Nanobody variants against Trypanosoma small myristoylated protein-1

The binder covers a patch of strands and neighbouring loops on Trypanosoma small myristoylated protein-1, where aromatic and aliphatic side chains lie among charged ones. All structures and binding effects here are model predictions, and none is an experimental finding.

Target sequence: MGCGYSVYSEKDDVIFKHTKAPAPGIRKVVKMFKKENGLLFRLELQGGEWAFYNDTDEYEFHVRYVFNGDSDIDALDDATLSEMDDGTVVVELIVYPRETAMFVKGDITGAQGRVEAQPVSERYKREKIKRKVLAKGG

Starting nanobody: EVKLVESGGGLVQPGGSLRLSCAASGSTFVPISMGWYRQTPGKQRDLVADINILGSTNYGDSVKGRFTISRDNTKNTVYLQMNSLKPEDTAVYYCYGALNEEDEYWGQGTQVTVSS

Predicted structure:
């Protein structure tokens, strides 16, 4: 019965299937698909950052958030930021299997997110093989 | 734009079987959830069955044990095998799919009639 790991939650039903803690310093966890564990989670970290954790083996998640123009945010790591003509800020990220990917940091006002799933690409599979080879060659 | 195309409805005698299919097209994304609702005139749509991207299923109480939902994520298609059909299963069956929490799509419906 006890598959997966529980982490603190505002409401109770967050379970990670493949890790006890997907990042250090988690302050809050949001299920990006409210009825589903084992898919994608947004993590709010103690340093004021947002990150995403992908709890699948087969899917990449395409994350797109729109922030109000008076937000003061930076995109982190591989996340890409675009400013629209009306001053709103769009940040996008692809989150790969079993990865915690850093997203944004700053003063977040008025955020609206959209997330969609896609099977991992052939490029991802090749890069995973490269990382395996490099880790063993060390 | 996502489009859902249903097939497989029709007229069948009590105790018979039908298989419904529904294919999602117009997106490279895999729906997080796909499933079937049914509706009779004057009533709200009722859940028949749904299945998520990981294969977890949920069934309405009146169809448990008689209906089986499955999906093929390489074709973005959901199937409903309906066995031991009863007159009370007569309804319009609607396919639905959800790419995410905001984008739900519905088919136009297919009639299933169970009658002697």
């Amino acid at each position: 019965m006890g598959c997966g790991y529980s982490v603190y939650s505002e409401k109770d039903d967050v379970i990670f299937k493949h890790t006890k803690a997907p990042a250090p310093g988690i302050r809050k966890v949001v299920k990006m698909f409210k009825k589903e564990n084992g898919l994608l989670f947004r993590l709010e970290l103690q340093g004021g950052e947002w990150a995403f954790y992908n709890d699948t083996d087969e899917y990449e998640f395409h994350v797109r958030y729109v922030f109000n123009g008076d937000s003061d945010i930076d995109a982190l790591d591989d996340a890409t930021l675009s400013e629209m003509d009306d001053g709103t800020v769009v940040v996008e990220l692809i989150v790969y299997p079993r990865e915690t990917a850093m997203f944004v940091k700053g003063d977040i006002t008025g955020a609206q997110g959209r997330v969609e799933a896609q099977p991992v690409s052939e490029r991802y599979k090749r890069e995973k093989i490269k990382r395996k080879v490099l880790a063993k060659g060390g | 734009e996502v489009k859902l195309v249903e097939s497989g409805g029709g007229l069948v005698q009590p105790g018979g079987s039908l298989r419904l299919s529904c294919a999602a097209s117009g997106s490279t994304f895999v729906p997080i959830s796909m499933g079937w609702y049914r509706q009779t005139p004057g009533k709200q749509r009722d859940l028949v069955a749904d299945i998520n991207i990981l294969g977890s299923t949920n069934y309405g109480d009146s169809v448990k044990g008689r209906f089986t939902i499955s999906r093929d994520n390489t074709k973005n298609t959901v199937y409903l095998q309906m066995n031991s059909l009863k007159p009370e299963d007569t309804a319009v069956y609607y396919c639905y799919g959800a790419l995410n929490e905001e984008d739900e799509y519905w088919g136009q419906g297919t009639q299933v009639t169970v009658s002697s």

Numbering is sequential along each chain. The binder's CDR1 lies against the target strand around Ala117, CDR2 meets target Glu36, Leu39 and Tyr59, and CDR3 reaches target Phe33, Lys34, Arg114 and Val115. Each variant is built on and compared with the reference, the best design so far, initially the starting nanobody.

Trying F29N, L54Y and E101W, predicted binding drops sharply. In the reference, binder Phe29 rests on target His62 and Glu116 through Gln118, binder Leu54 on target Leu39, and binder Glu101 on target Phe33 and Lys34. The variant has no reliable placement, so no single mutation can be blamed.

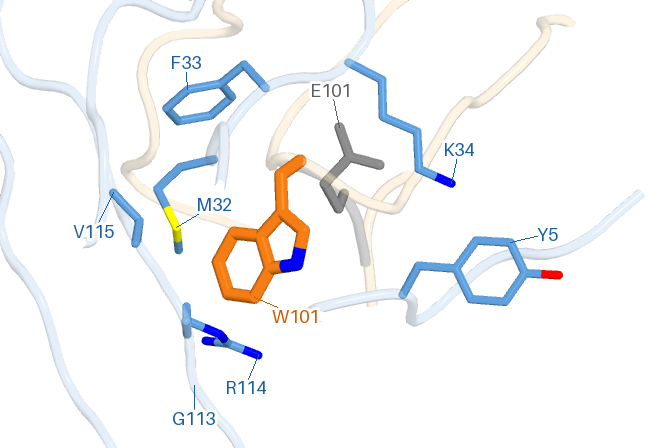
E101W near target Phe33 and Lys34, with the old side chain gray, the new one orange and target residues blue. Each close-up shows one of several predicted models, with close polar atoms joined by dashes; the discussion ignores those that don't recur across predictions.

Where I32V is made, modelled affinity climbs. This CDR1 residue touches target Phe33 before and after. Valine, one carbon smaller, may fit more comfortably, though the contacts do not explain the gain. This variant becomes the reference.

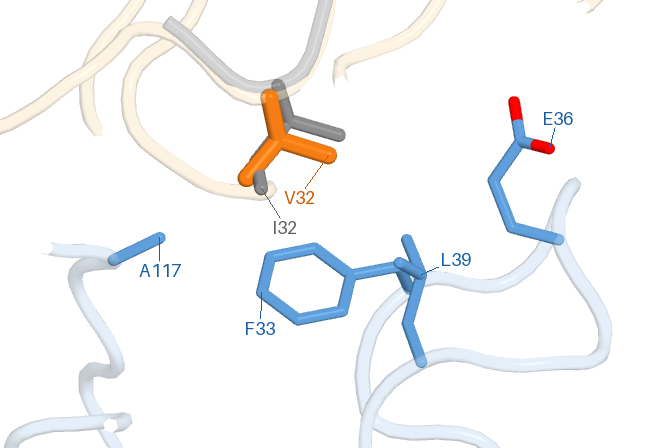
I32V beside target Phe33 and Leu39.

For F29R, the predicted outcome is a loss of affinity. Arginine forms a salt bridge with target Glu116 but gives up the ring's packing against target His62, Ala117 and Gln118. Broad coverage of these strands seems worth more than the charge pair.

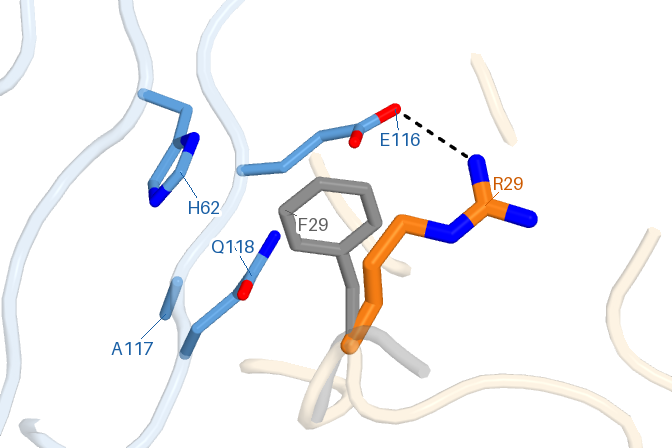
F29R beside target His62 and Glu116.

Trying F29L, I53L and N100Y, binding drops, per model. Binder Leu29 does not reach target His62 or Ala117, and binder Leu53 keeps target Tyr59 but loses Leu39. In CDR3, Tyr100 packs more widely and trades a hydrogen bond to the target's Val115 backbone for one to that of Met32. The added packing apparently fails to offset the losses.

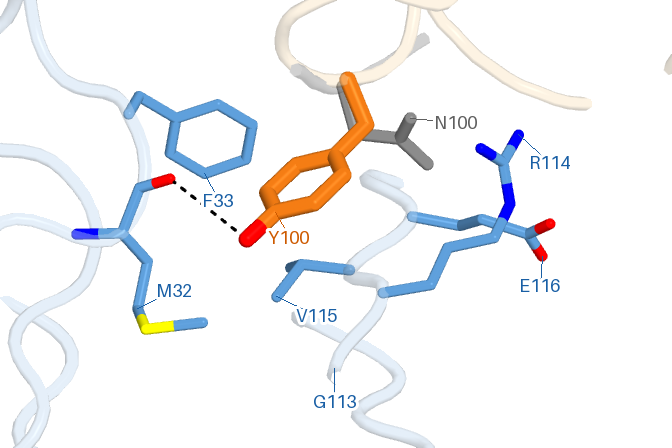
N100Y among target Met32, Phe33, Arg114 and Val115.

Where N52R is made, predicted affinity slips. In CDR2, a hydrogen bond to target Glu36 becomes a salt bridge, and arginine also leans on target Lys35. That neighbouring positive charge may undercut the benefit, as may binder Asn100 losing its packing on target Val115.

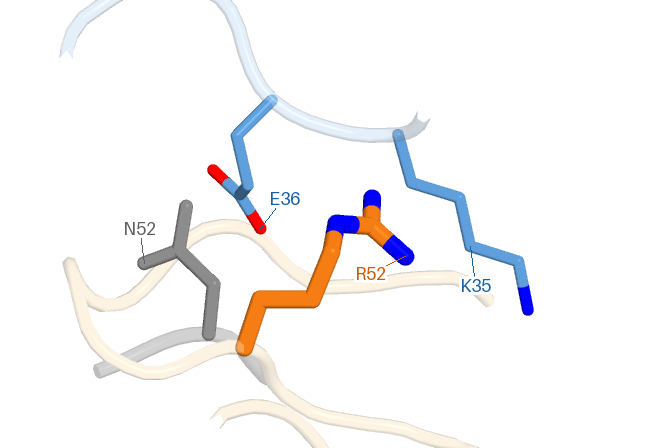
N52R beside target Lys35 and Glu36.

For N52H, I53L and L54V, the prediction is a large loss of affinity. The original CDR2 trio hydrogen-bonds to target Glu36 and covers target Leu39 and Tyr59. Reshaping all three may spoil that fit, but the new arrangement is too uncertain to tell.

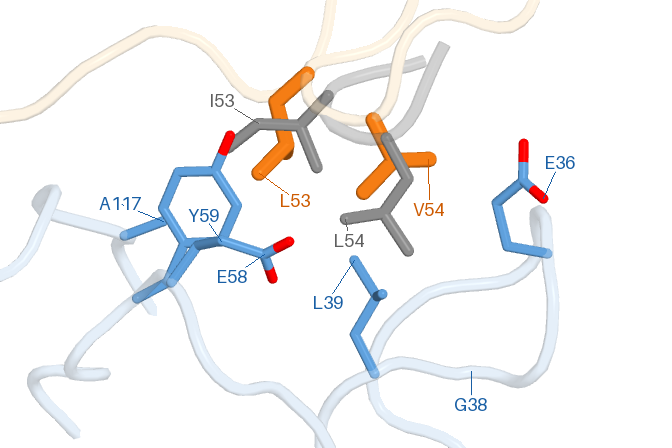
L54V and I53L near target Leu39 and Tyr59.

Trying F29K, V32G and N52D, computed binding falls steeply, and no dependable complex emerges. Lysine removes the ring beside target His62, glycine removes the side chain against target Phe33, and aspartate puts an acid where the binder meets target Glu36. Any of these could contribute.

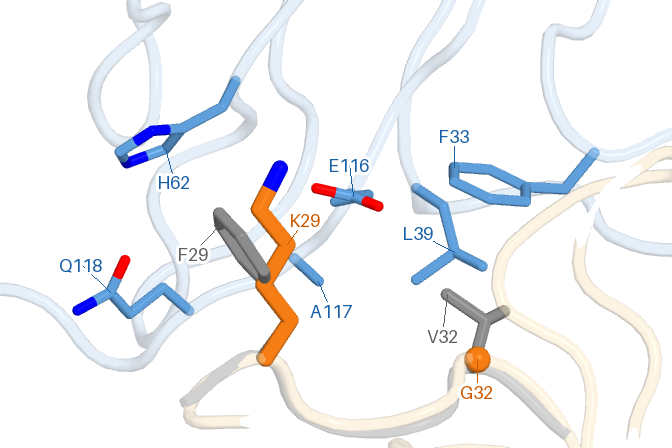
F29K and V32G, laid onto the reference pose, near target Phe33, His62 and Glu116.

Where N52I, I53M and N100S are made, expected affinity plunges. Isoleucine cannot keep the side-chain hydrogen bond to target Glu36, and serine may be too short to reach the target's Val115 backbone. Both ideas remain inferences, since the variant cannot be placed with confidence.

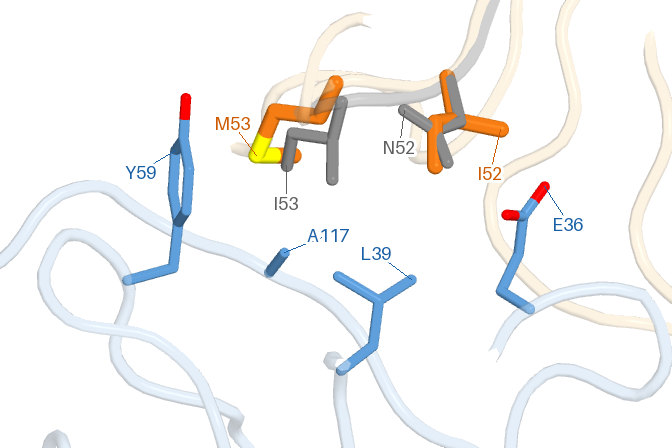
I53M and N52I, laid onto the reference pose, near target Glu36, Leu39 and Tyr59.

For N100L, E102D and D103R, the predicted outcome is a heavy loss of affinity. Binder Glu102 only grazes the target, but binder Asn100 bonds to the target's Val115 backbone and binder Asp103 pairs with target Arg114. Reversing that charge is a plausible cause, though there is no trustworthy structure to confirm it.

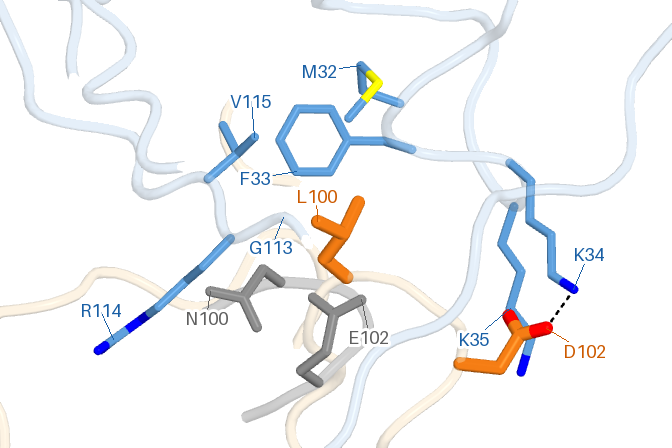
N100L and E102D near target Gly113, Arg114 and Val115.

Trying F29M, I53N and D103E, binding drops greatly, per model. Glutamate keeps the charge facing target Arg114, but CDR1 loses its aromatic ring and a polar amide replaces the isoleucine on target Leu39 and Tyr59. Poorer nonpolar packing may be responsible; the new contacts are unresolved.

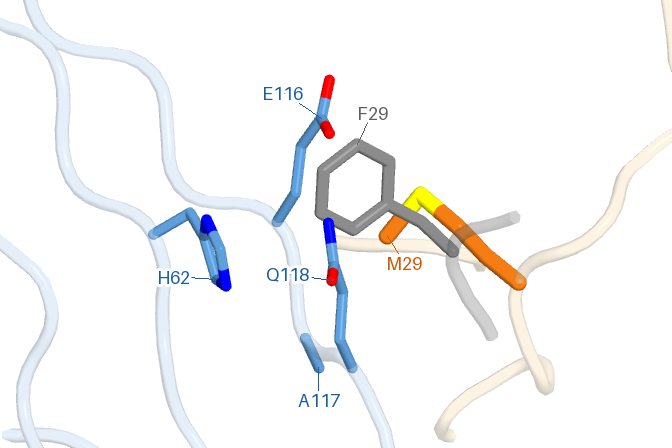
F29M beside target His62, Glu116 and Gln118.

Where F29Y, I53M and E101Y are made, modelled affinity slips. Binder Tyr29 keeps the ring's contacts, and binder Met53 adds target Ala117 and a backbone hydrogen bond to target Tyr59. Binder Tyr101 bonds to target Glu36 but abandons target Phe33 and the Lys34 backbone, which may be the costly exchange.

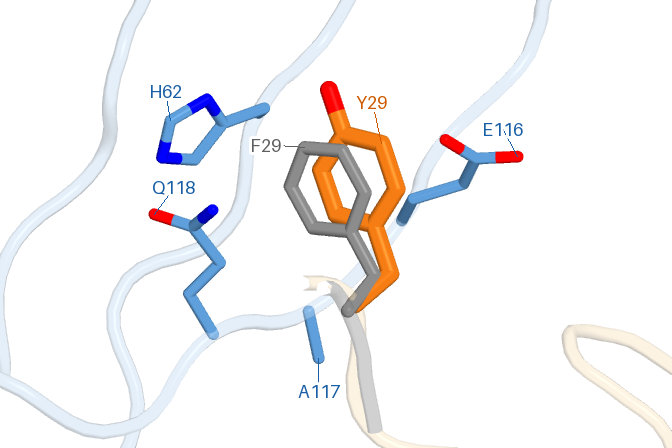
F29Y beside target His62 and Glu116 through Gln118.

For F29Y, N52Y and D103E, the predicted outcome is a gain of affinity. Binder Tyr52 gives up the hydrogen bond to target Glu36 and spreads across target Lys35, Glu36 and Leu39, while binder Tyr29 and Glu103 keep their predecessors' partners. Elsewhere, binder Thr28 bonds to target Gln118 and binder Asp50 pairs with target Lys35, although binder Asn100 releases target Val115. Wider coverage of the loop may help, but no mutation is isolated. All three enter the reference.

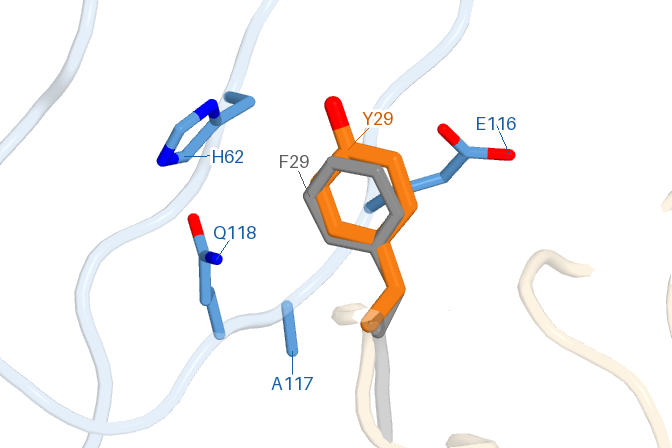
F29Y with target His62, Glu116, Ala117 and Gln118.

Trying Y52G, I53L and L54Q, predicted binding drops. Binder Gly52 scarcely reaches target Glu36, and binder Leu53 loses target Leu39. New hydrogen bonds, including those from binder Gln54 to target Lys17 and Glu58, seem a poor substitute for the lost packing.

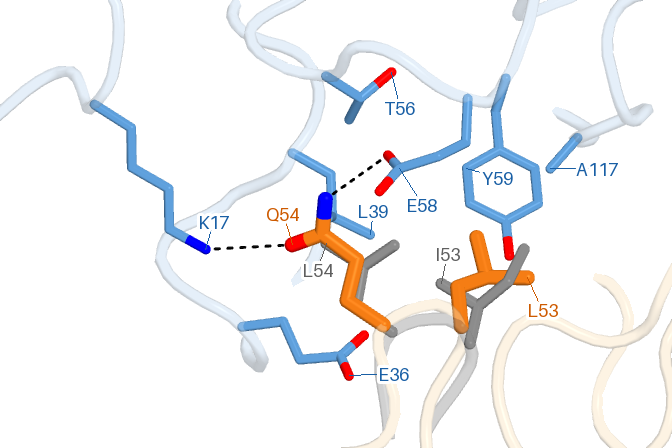
L54Q and I53L among target Lys17, Glu36, Glu58 and Tyr59.

Where V32A, Y52H and I53V are made, computed affinity falls a long way. Each mutation shrinks a side chain, presumably loosening the cover over target Phe33, Leu39 and Tyr59, although the variant's position on the target is uncertain.

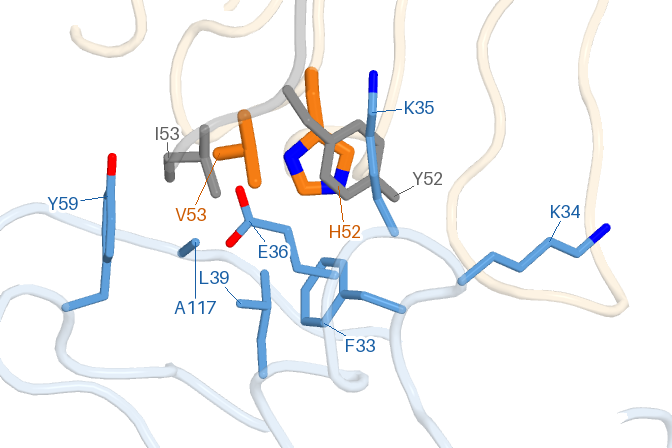
Y52H and I53V near target Lys35, Glu36, Leu39 and Tyr59.

For V32R, the prediction is a loss of affinity. Arginine still touches target Phe33 and adds hydrogen bonds to the target backbone at Met32 and Val115. However, binder Tyr29 loses target Ala117, binder Tyr52 loses target Leu39, and the salt bridge to target Lys35 breaks. The long side chain may displace its neighbours.

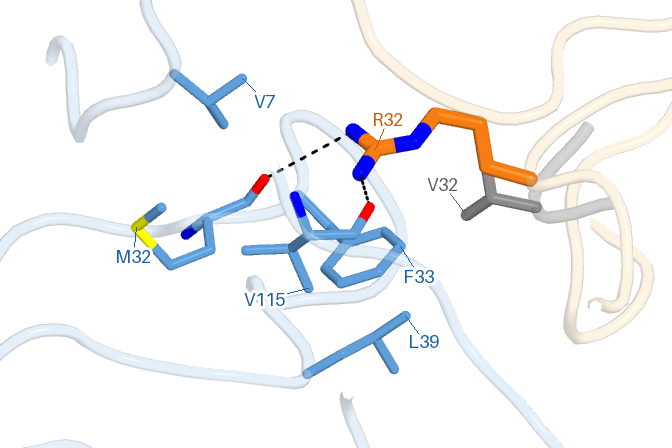
V32R among target Met32, Phe33 and Val115.

Trying Y29F, binding holds about steady, per model. Both rings cover the same target residues, so the hydroxyl appears dispensable, and the earlier gain probably owes more to N52Y, D103E or both. The reference keeps Tyr29.

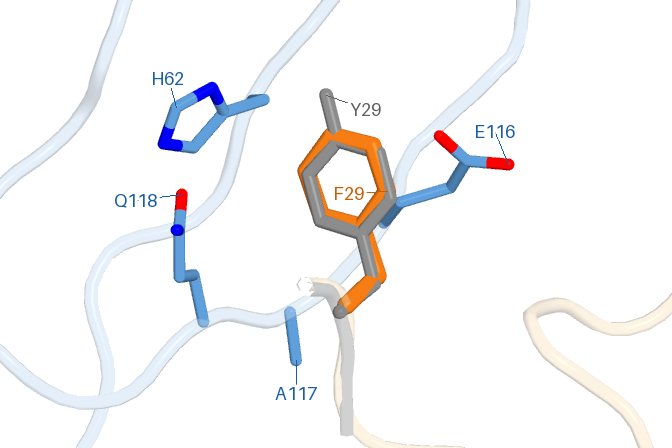
Y29F beside target His62 and Glu116.

Where P31F, S33D and I53L are made, predicted affinity climbs. Neither CDR1 position holds a lasting target contact before or after, so any effect there is probably indirect. Binder Leu53 stays on target Leu39 and Tyr59, and its backbone bonds to target Glu36. The binder's Thr28 backbone bonds to target Gln118, and binder Asn100 regains the target's Val115 backbone. The three contributions cannot be separated, and all are carried forward.

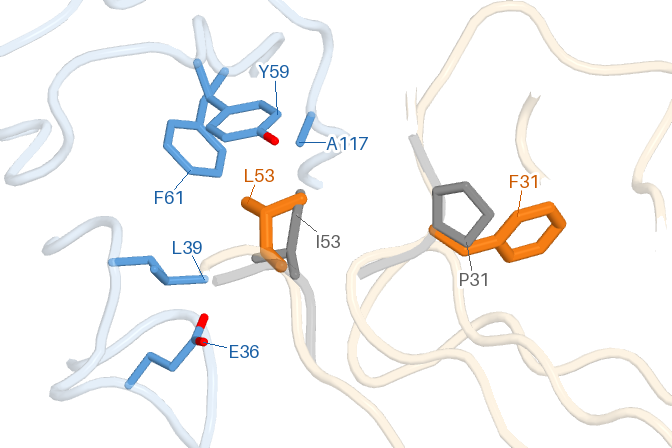
I53L and P31F with target Glu36, Leu39 and Tyr59.

This last variant is the best overall and is predicted to bind far better than the start. It carries F29Y, P31F, I32V, S33D, N52Y, I53L and D103E.

Final nanobody: EVKLVESGGGLVQPGGSLRLSCAASGSTYVFVDMGWYRQTPGKQRDLVADIYLLGSTNYGDSVKGRFTISRDNTKNTVYLQMNSLKPEDTAVYYCYGALNEEEEYWGQGTQVTVSS

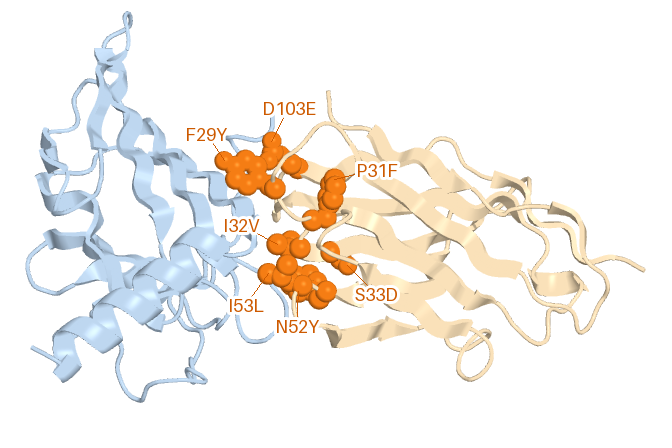
The final complex, with the target pale blue, the binder pale orange and side chains that differ from the start as orange spheres.

In CDR1, the predictions favor phenylalanine or tyrosine at position 29 over target His62 and Glu116, and a compact valine at 32 against target Phe33. Between them, binder Val30 pairs backbone to backbone with target Ala117. In CDR2, the favored combination is tyrosine at 52 and leucines at 53 and 54, covering target Lys35, Glu36, Leu39 and Tyr59, while the binder backbone from 53 to 56 hydrogen-bonds to target Glu36. The best design also sets binder acids at 50 and 103 against target Lys35 and Arg114, and keeps binder Asn100 and Glu101 bonded to the target backbone.

The predictions disfavor arginine at binder positions 29, 32 and 52, even though it adds salt bridges or hydrogen bonds. Less firmly, because those mutations come in groups, they also disfavor shrinking the CDR2 side chains, making 53 or 54 polar, and reversing the charge at 103. On this surface, a new polar contact seldom appears to repay the packing it displaces.